# Walking a nanobody across the surface of HPr, one design at a time

The target is the phosphocarrier protein HPr from an Oscillospiraceae bacterium, and the binder is a nanobody. Residues are numbered sequentially along each chain as shown, not by an antibody scheme.

Target sequence: MLCTREVTVQVPDGLHHQTAARFIQTANRFTSVVRVVYGDNNVNAKSLLGVLSLSIGAGTRITITADGADAGEALDALEQCLAGA

Starting nanobody: QVQLQESGGGLVQAGGSLRLSCAASGRTDGIAAMGWFRQAPGTEREFVAAILVRTGNTYYADSVKGRFTISIDKAKNTVYLQMNSLKPEDTAVYYCAALRLVSPDRDEEYWGQGTQVTVSS

Modelled complex:
Amino acid sequence: MLCTREVTVQVPDGLHHQTAARFIQTANRFTSVVRVVYGDNNVNAKSLLGVLSLSIGAGTRITITADGADAGEALDALEQCLAGA
Amino acid sequence: QVQLQESGGGLVQAGGSLRLSCAASGRTDGIAAMGWFRQAPGTEREFVAAILVRTGNTYYADSVKGRFTISIDKAKNTVYLQMNSLKPEDTAVYYCAALRLVSPDRDEEYWGQGTQVTVSS
């Protein structure tokens, strides 16, 4: 089951440093294929190098896709990682 | 395919320095990022440092900031890790990794076989 969610990165680090580490750790809890889409790039959300390569700063809108049995739960958890709390 | 070859590991006393190298060969077009990870016995592999090829932006784990420096020689497709002020806690196998972006929905991640770094007190 493919789910798609547009998320604004509200954490001050953007998708870098500790936030990136927590994001990919969260993504790795789920069996769904999870991807981050920004601009012309689409990377594996479970890969730290992939996520860092997008250079996503605070305030950026990104798209997260998840395809699998736990896709909805994956997107909920990942959106929470980026919400600033 | 991309092949990664690490070198420069070894035994060093605490407070000492080492420089690791990782040369990428094969299909190296499209490498977007390279980095270093490490794993000590009984632990999970942890991030050490990364560099974005196009921008030169660098990222470091908190445990190594100020002591380690990542750099790249684009002409040689080689990434380096300069490790200063080494501590026994830095003892681990260090792995090179590279991310290659082939197309918008195809990324490939490659790993080296690792090089041992041992820091004696």

HPr is best known for relaying phosphate in the bacterial sugar-uptake system. The site has three neighboring parts. One is a greasy helical stretch with target Leu48, Leu49, Gly50, Leu52 and Ser53. The second is a polar strand region with target Arg35 and Asn41 to Asn44. The third is loop residues, including target His16, His17, Asp40 and Ser47.

In the starting model, the binder's framework residues Phe37 and Phe47 lay against the target's helix. From CDR2, Leu52 and Tyr59 covered the helix and the histidine loop. CDR3 ran along the strand residues, with Asp107 facing target Arg35 and Glu109 reaching target Ser47.

All the structures and binding outcomes below came from a structure prediction model, and nothing here was measured in a lab. Each design was built on the running best and compared with it.

## Design 1: tyrosine in place of Leu52, glutamate in place of Asp107

This pair of mutations was predicted to be strongly deleterious, so the starting nanobody remained the running best. Before the change, binder Leu52 in CDR2 rested on the target's Leu52 and Ser53. Asp107 in CDR3 formed a salt bridge with target Arg35, touched Val43 and hydrogen-bonded to the backbone of Asn44. The model could not place the double mutant with confidence, so its new contacts can't be read. Glutamate keeps the negative charge but is longer, which may not suit a spot where aspartate already fitted. With two mutations together, the blame can't be assigned.

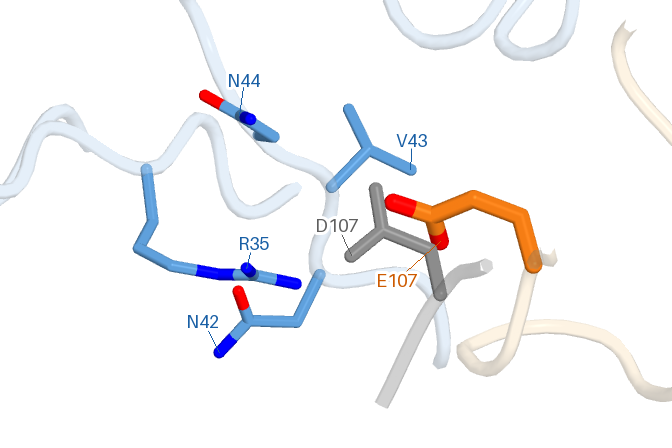
Glutamate in place of binder Asp107, with target Arg35, Asn42, Val43 and Asn44; the old side chain is gray, the new one orange and the target's residues blue. These views use one predicted model apiece and draw its polar contacts as dashes; only those that persist from model to model count as bonds in the text.

## Design 2: threonine in place of Asp105

Predicted affinity was essentially unchanged, and the running best stayed as it was. Asp105 sits in CDR3, where it lay against target Asn42. Threonine made only slight contact with target Arg35 and Asn42. Removing a negative charge near an arginine might have been expected to cost something, but the aspartate had no salt bridge there, which may be why the swap was tolerated.

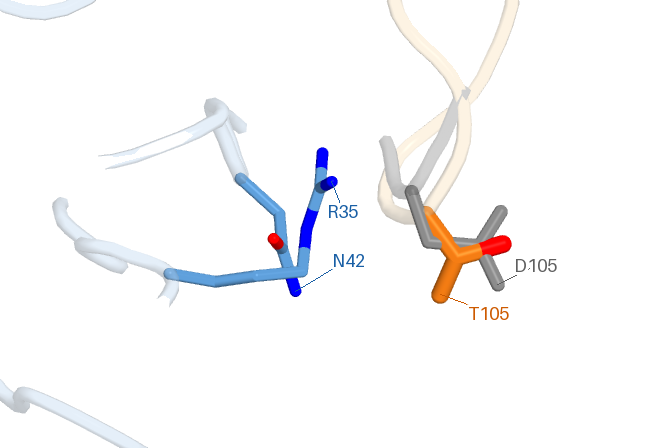
Threonine in place of binder Asp105, with target Arg35 and Asn42.

## Design 3: serine in place of Thr55

This mutation was predicted to be neutral, and it was not carried forward. Thr55 is in CDR2 but had no steady contact with the target, and neither did the serine that replaced it. The two side chains are both small and carry a hydroxyl, so a flat result is unsurprising at a position that doesn't take part in the interface.

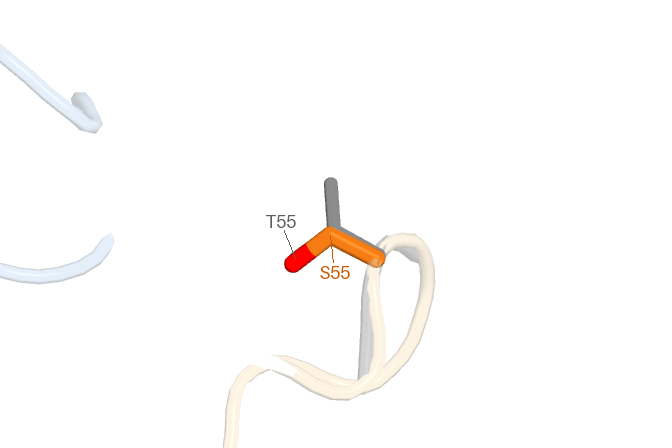
Serine in place of binder Thr55, with no target residue close enough to be drawn.

## Design 4: tyrosine in place of Asp107

Computed binding went down sharply, and the starting nanobody was kept. This was a single mutation, so the loss belongs to position 107. Asp107 had paired its negative charge with target Arg35, while also contacting Val43 and the backbone of Asn44. With tyrosine the model gave no trustworthy arrangement of the complex. A bulky, uncharged ring can't replace the aspartate's salt bridge, which probably explains at least part of the drop.

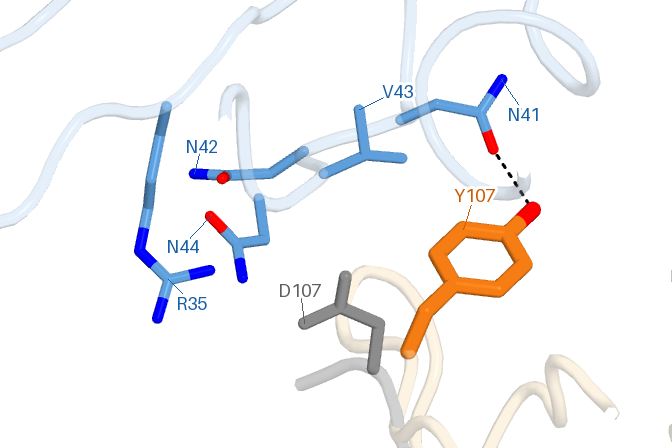
Tyrosine in place of binder Asp107, with target Arg35, Asn41, Asn42, Val43 and Asn44.

## Design 5: asparagine in place of Pro104, valine in place of Glu109

Together these CDR3 mutations left predicted affinity about where it was, and neither was carried forward. Pro104 had shared a backbone-to-backbone hydrogen bond with target Asn42, while Asn104 only brushed target Asp40. Glu109 had hydrogen-bonded to target Ser47, and Val109, which has no polar group in its side chain, merely grazed it. Two polar links disappeared at little predicted cost. Perhaps neither was holding much, though opposing effects could also have canceled out.

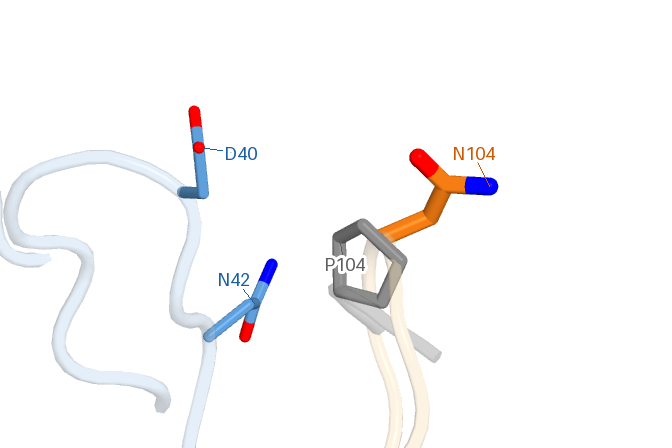
Asparagine in place of binder Pro104, with target Asp40 and Asn42.

## Design 6: glycine in place of Asp107, leucine in place of Glu109

The pair was predicted to be highly deleterious, and the running best did not change. Glycine has no side chain, so it removes everything Asp107's carboxylate offered to target Arg35 and the backbone of Asn44. Leucine likewise gives up Glu109's hydrogen bond to target Ser47. The complex was not modelled confidently, so there are no reliable new contacts to compare. The lost charge at 107 is the likelier culprit, given the result with tyrosine there, but this design alone doesn't separate the two.

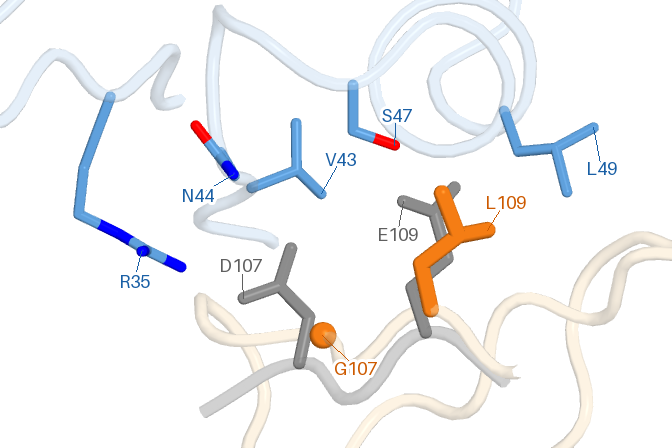
Glycine in place of binder Asp107 and leucine in place of Glu109, laid onto the earlier design's pose, with target Arg35, Val43, Asn44, Ser47 and Leu49.

## Design 7: leucine in place of Tyr59

Predicted affinity fell, and Tyr59 was retained. This CDR2 tyrosine had hydrogen-bonded to target His16 while lying over His17 and the target's Leu52. Leucine still covered His16 and Leu52, but its side chain lost the hydrogen bond and the contact with His17. There was some compensation: binder Phe37 gained contact with target Leu48, and the backbone of binder Tyr60 hydrogen-bonded to His17. It wasn't enough. Leucine is greasy but smaller and has no hydroxyl, a likely handicap beside two histidines.

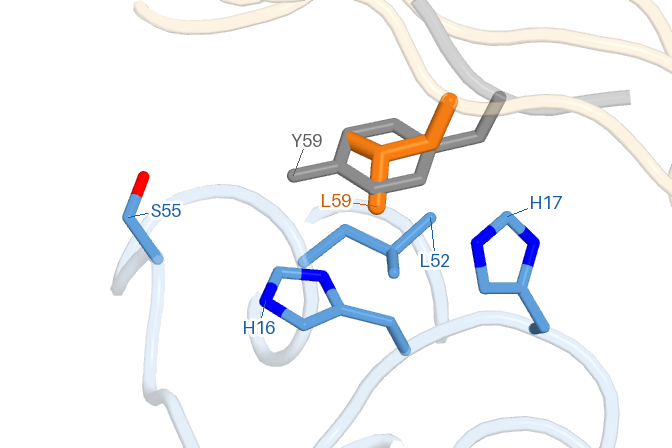
Leucine in place of binder Tyr59, with target His16, His17, Leu52 and Ser55.

## Design 8: leucine in place of Tyr59, leucine in place of Ala97

With both mutations present, computed binding went down by a large margin, and the starting nanobody stayed in front. Ala97, at the start of CDR3, had only light contact with target Leu49. The model lost confidence in the pose, so what either leucine did is unknown. Leucine at 59 had already lowered the prediction by itself, though less severely. The extra bulk at 97 may have been hard to accommodate close to the target's helix.

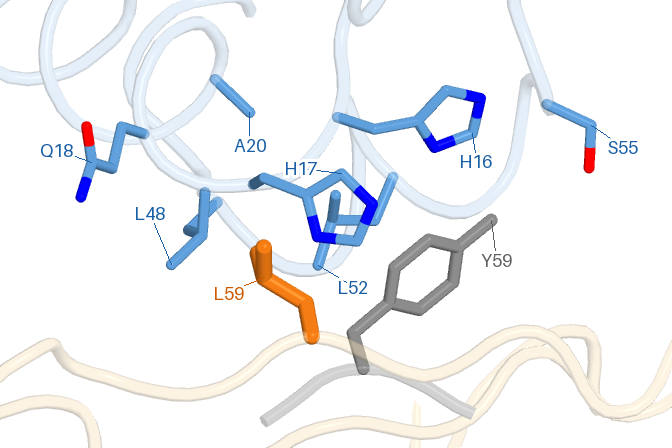
Leucine in place of binder Tyr59, with target His16, His17, Gln18, Ala20, Leu48, Leu52 and Ser55.

## Design 9: serine in place of Asp107

This mutation was predicted to be deleterious, though less drastically than tyrosine at the same position, and Asp107 was kept. Serine still formed a hydrogen bond to target Arg35, but the salt bridge was gone, along with the contacts to Val43 and the backbone of Asn44. Elsewhere, binder Phe37 came away from target Leu49, and Asp105 from Asn42. Serine is polar but uncharged, so it probably makes a weaker partner for an arginine.

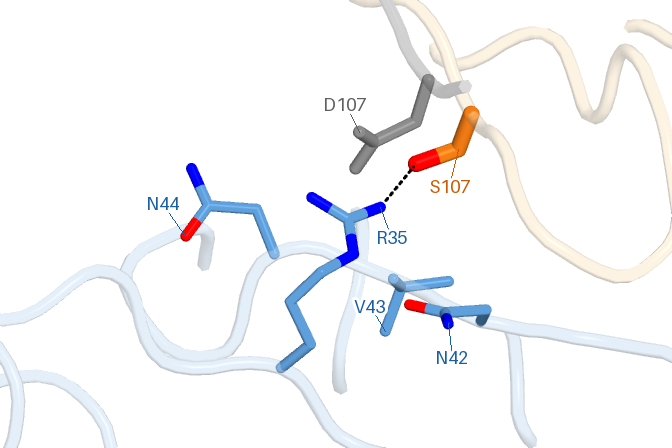
Serine in place of binder Asp107, with target Arg35, Asn42, Val43 and Asn44.

## Design 10: arginine in place of Leu52

Computed binding dropped, and the running best was still the starting nanobody. Binder Leu52 had sat against the target's Leu52 and Ser53. Arginine kept Ser53 and added a hydrogen bond to its backbone, but gave up the contact with the target's leucine. Binder Asp105 also lost its contact with target Asn42. The new hydrogen bond evidently didn't make up the difference, plausibly because a charged side chain is a poor match for a greasy neighbor.

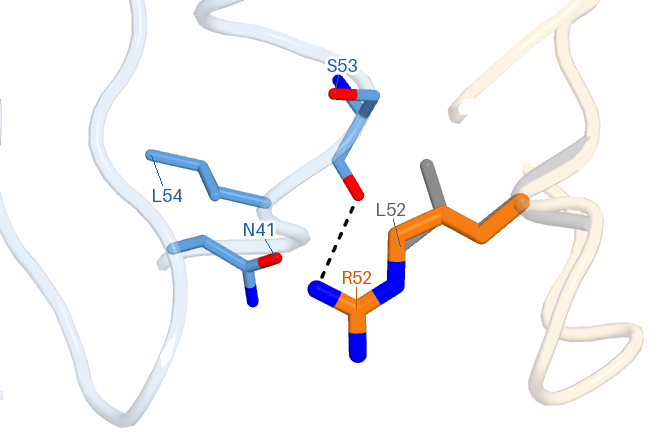
Arginine in place of binder Leu52, with the old binder laid onto the new pose and target Asn41, Ser53 and Leu54 drawn.

## Design 11: serine in place of Leu101

Predicted affinity decreased, so the mutation was dropped. Leu101, in the middle of CDR3, had only light contact with target Asn41, Val43 and Ser53. Serine had no steady contact with any of them, though binder Pro104 moved against target Asp40. Even modest contacts can matter, and the shorter, polar serine probably left part of the surface uncovered.

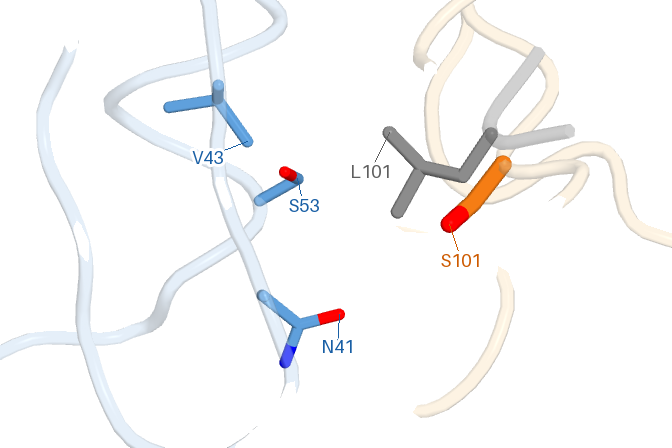
Serine in place of binder Leu101, with target Asn41, Val43 and Ser53.

## Design 12: arginine in place of Pro104

Computed binding went up, and this design became the running best, so Arg104 was carried forward. Proline's backbone hydrogen bond to target Asn42 gave way to one between the backbones of Arg104 and target Asp40, and the arginine also lay against Asp40. Some contacts were lost: binder Leu52 with target Ser53, and binder Asp105 with target Asn42. A long, positively charged side chain is a sensible neighbor for an aspartate, although the model showed no actual salt bridge.

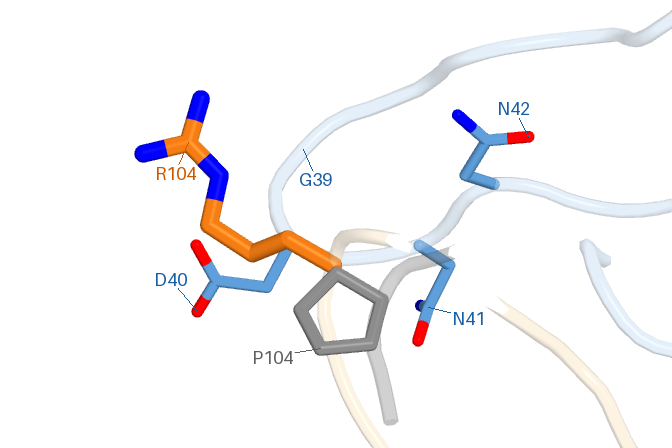
Arginine in place of binder Pro104, with target Gly39, Asp40, Asn41 and Asn42.

## Design 13: histidine in place of Tyr59

Now built on the Arg104 design, this mutation was predicted to be deleterious, and the running best held. In this background Tyr59 covered target His16, His17 and Leu52. Histidine still reached His16 and Leu52 but not His17, the same contact that leucine's side chain had lost earlier. Histidine is aromatic too, but its smaller ring probably covers less of the surface.

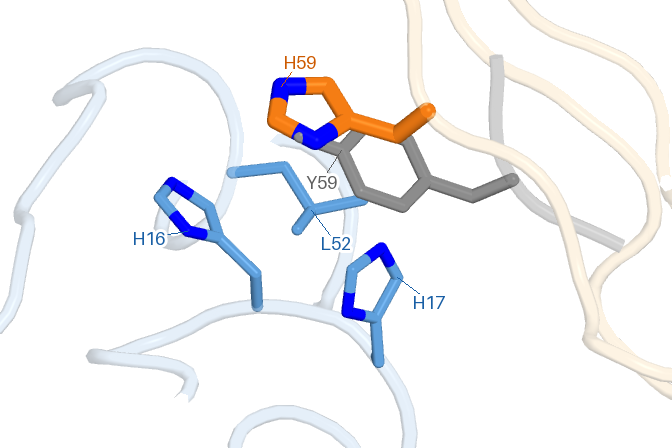
Histidine in place of binder Tyr59, with target His16, His17 and Leu52.

## Design 14: valine in place of Tyr59, histidine in place of Leu101

The two mutations together lowered predicted affinity, and neither was kept. Valine held on to the target's Leu52 but lost both His16 and His17. His101 made the same light contacts as Leu101 had, with target Asn41, Val43 and Ser53, and binder Asp105 gained a hydrogen bond to Asn42. The contacts point toward the short valine as the weaker substitution, but the pair was never split.

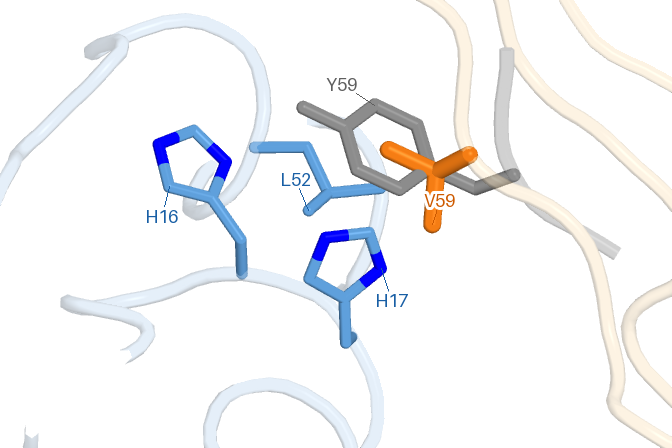
Valine in place of binder Tyr59, with target His16, His17 and Leu52.

## Design 15: aspartate in place of Ala33, asparagine in place of Asp105

This combination was predicted to be severely deleterious, and the Arg104 design remained the running best. Ala33, in CDR1, had lightly touched target Leu49 and Ser53, while Asp105 had done the same with Arg35 and Asn42. No dependable pose came back for the double mutant. Putting a charge next to target Leu49 is the more suspicious of the two changes, but that is inference rather than something the model isolated.

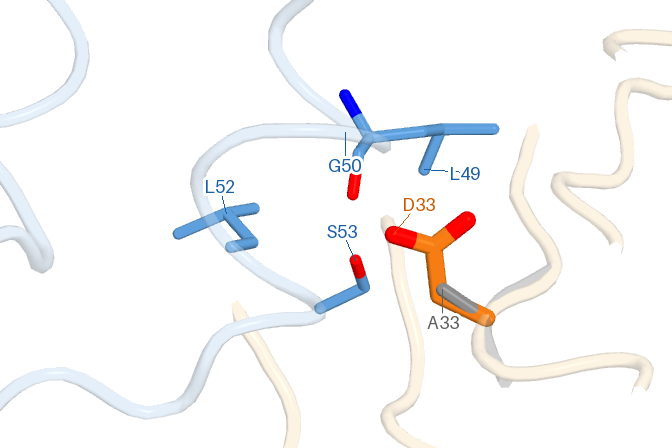
Aspartate in place of binder Ala33, laid onto the earlier design's pose, with target Leu49, Gly50, Leu52 and Ser53.

## Design 16: glycine in place of Leu101

Predicted affinity fell, and Leu101 stayed. Glycine lost the light contacts with target Asn41, Val43 and Ser53, as serine had. Binder Leu52 regained target Ser53, but binder Leu99 lost Gly50 and Asp107 lost Val43. Having no side chain, glycine can't cover the surface here, and it may also make the loop more flexible.

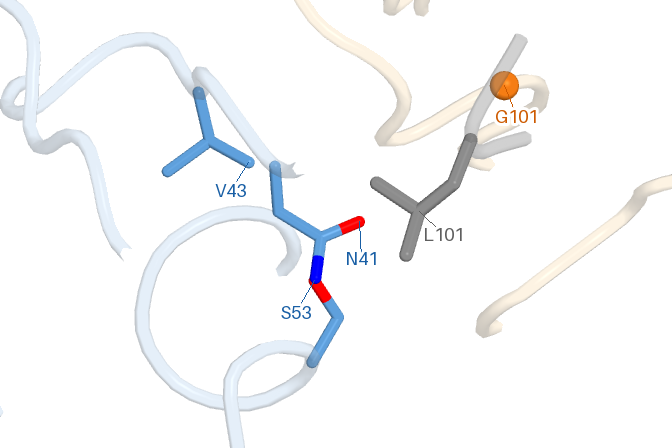
Glycine in place of binder Leu101, with target Asn41, Val43 and Ser53.

## Design 17: isoleucine in place of Ala50, threonine in place of Asp105

The pair was predicted to be beneficial, and both mutations were carried forward into a new running best. Ala50, at the edge of CDR2, had barely met target Leu49 and Leu52. Ile50 settled against Leu48, Leu49 and Leu52, a natural match of greasy side chains. Thr105 made only light contact with target Asp40 and Asn42. Nearby, binder Leu101 gained Val43 and Ser103 hydrogen-bonded to Asp40, but binder Arg106 now sat close to target Arg35, like charge against like. Threonine at 105 had been neutral in the starting background, which hints that isoleucine did more of the work without proving it.

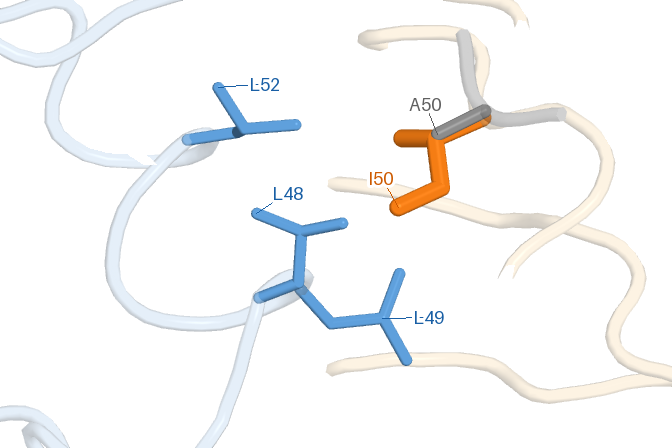
Isoleucine in place of binder Ala50, with target Leu48, Leu49 and Leu52.

## Design 18: leucine in place of Gly35

Computed binding fell steeply, and the running best was unchanged. Gly35, in CDR1, had only a slight contact with target Leu49. The model found no convincing pose with leucine there. Leucine is greasy like its surroundings, so polarity is an unlikely cause. Its added bulk in a place occupied by glycine is a more plausible one.

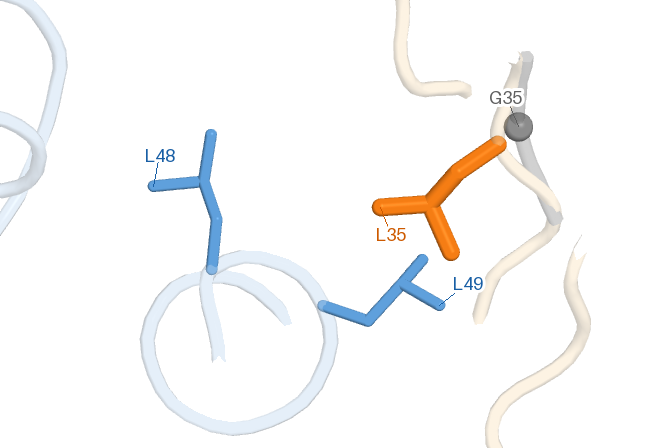
Leucine in place of binder Gly35, laid onto the earlier design's pose, with target Leu48 and Leu49.

## Design 19: tyrosine in place of Arg106

Predicted affinity rose, and Tyr106 joined the running best. Arg106, in CDR3, had lain against target Arg35 despite the matching positive charges. Tyrosine kept that contact, removed the clash of charge and added target Asn42. Binder Ala33 gained Leu49 and Ser53, and binder Leu99 gained Ser53. In exchange, binder Phe37 lost Leu49, Leu101 lost Val43, and Asp107 lost its hydrogen bond to the backbone of Asn44. Relief from the repulsion probably helped.

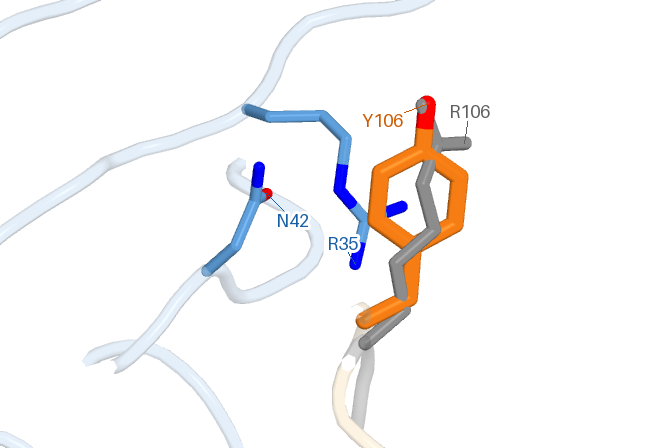
Tyrosine in place of binder Arg106, with target Arg35 and Asn42.

## The overall best

The best design was the last one described, carrying Ile50, Arg104, Thr105 and Tyr106. Its computed binding was far better than that of the starting nanobody, and its interface was modelled with confidence.

Final nanobody: QVQLQESGGGLVQAGGSLRLSCAASGRTDGIAAMGWFRQAPGTEREFVAIILVRTGNTYYADSVKGRFTISIDKAKNTVYLQMNSLKPEDTAVYYCAALRLVSRTYDEEYWGQGTQVTVSS

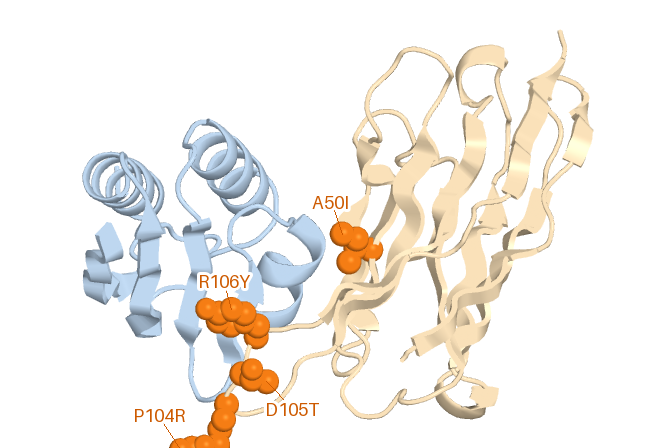
The whole final complex, with the target pale blue, the binder pale orange and the side chains that differ from the start shown as orange spheres.

## What this target wants from a binder

Against the target's helix, the predictions favor greasy side chains of the right size. Leu52 did better than arginine, and isoleucine at 50 came with a gain, though alongside Thr105. Leu99 and Phe47 also rest on the helix in the final model, but neither was varied. Bulk isn't welcome everywhere: leucine at 35 was predicted to be very harmful. Small residues also look safer at 33 and 97, but those changes were only seen in pairs.

Beside target His16 and His17, position 59 favors tyrosine. Leucine and histidine each did worse alone, as did valine in a pair, and none of these side chains kept the contact with His17.

Facing target Arg35, position 107 wants aspartate. Serine and tyrosine each lowered the prediction, and the pairs containing glutamate or glycine fared very badly. Next to it, position 106 favors an uncharged aromatic side chain over another positive charge.

Along the strand region, position 101 favors leucine over serine or glycine, and position 104 favors arginine beside target Asp40. Position 105 tolerated threonine, 55 looks indifferent between threonine and serine, and the hydrogen bond from Glu109 to target Ser47 may be dispensable, since losing it in one pair cost little.

In short, the predictions favor keeping Asp107 and Tyr59, filling the greasy helix without crowding it, and avoiding positive charge near Arg35.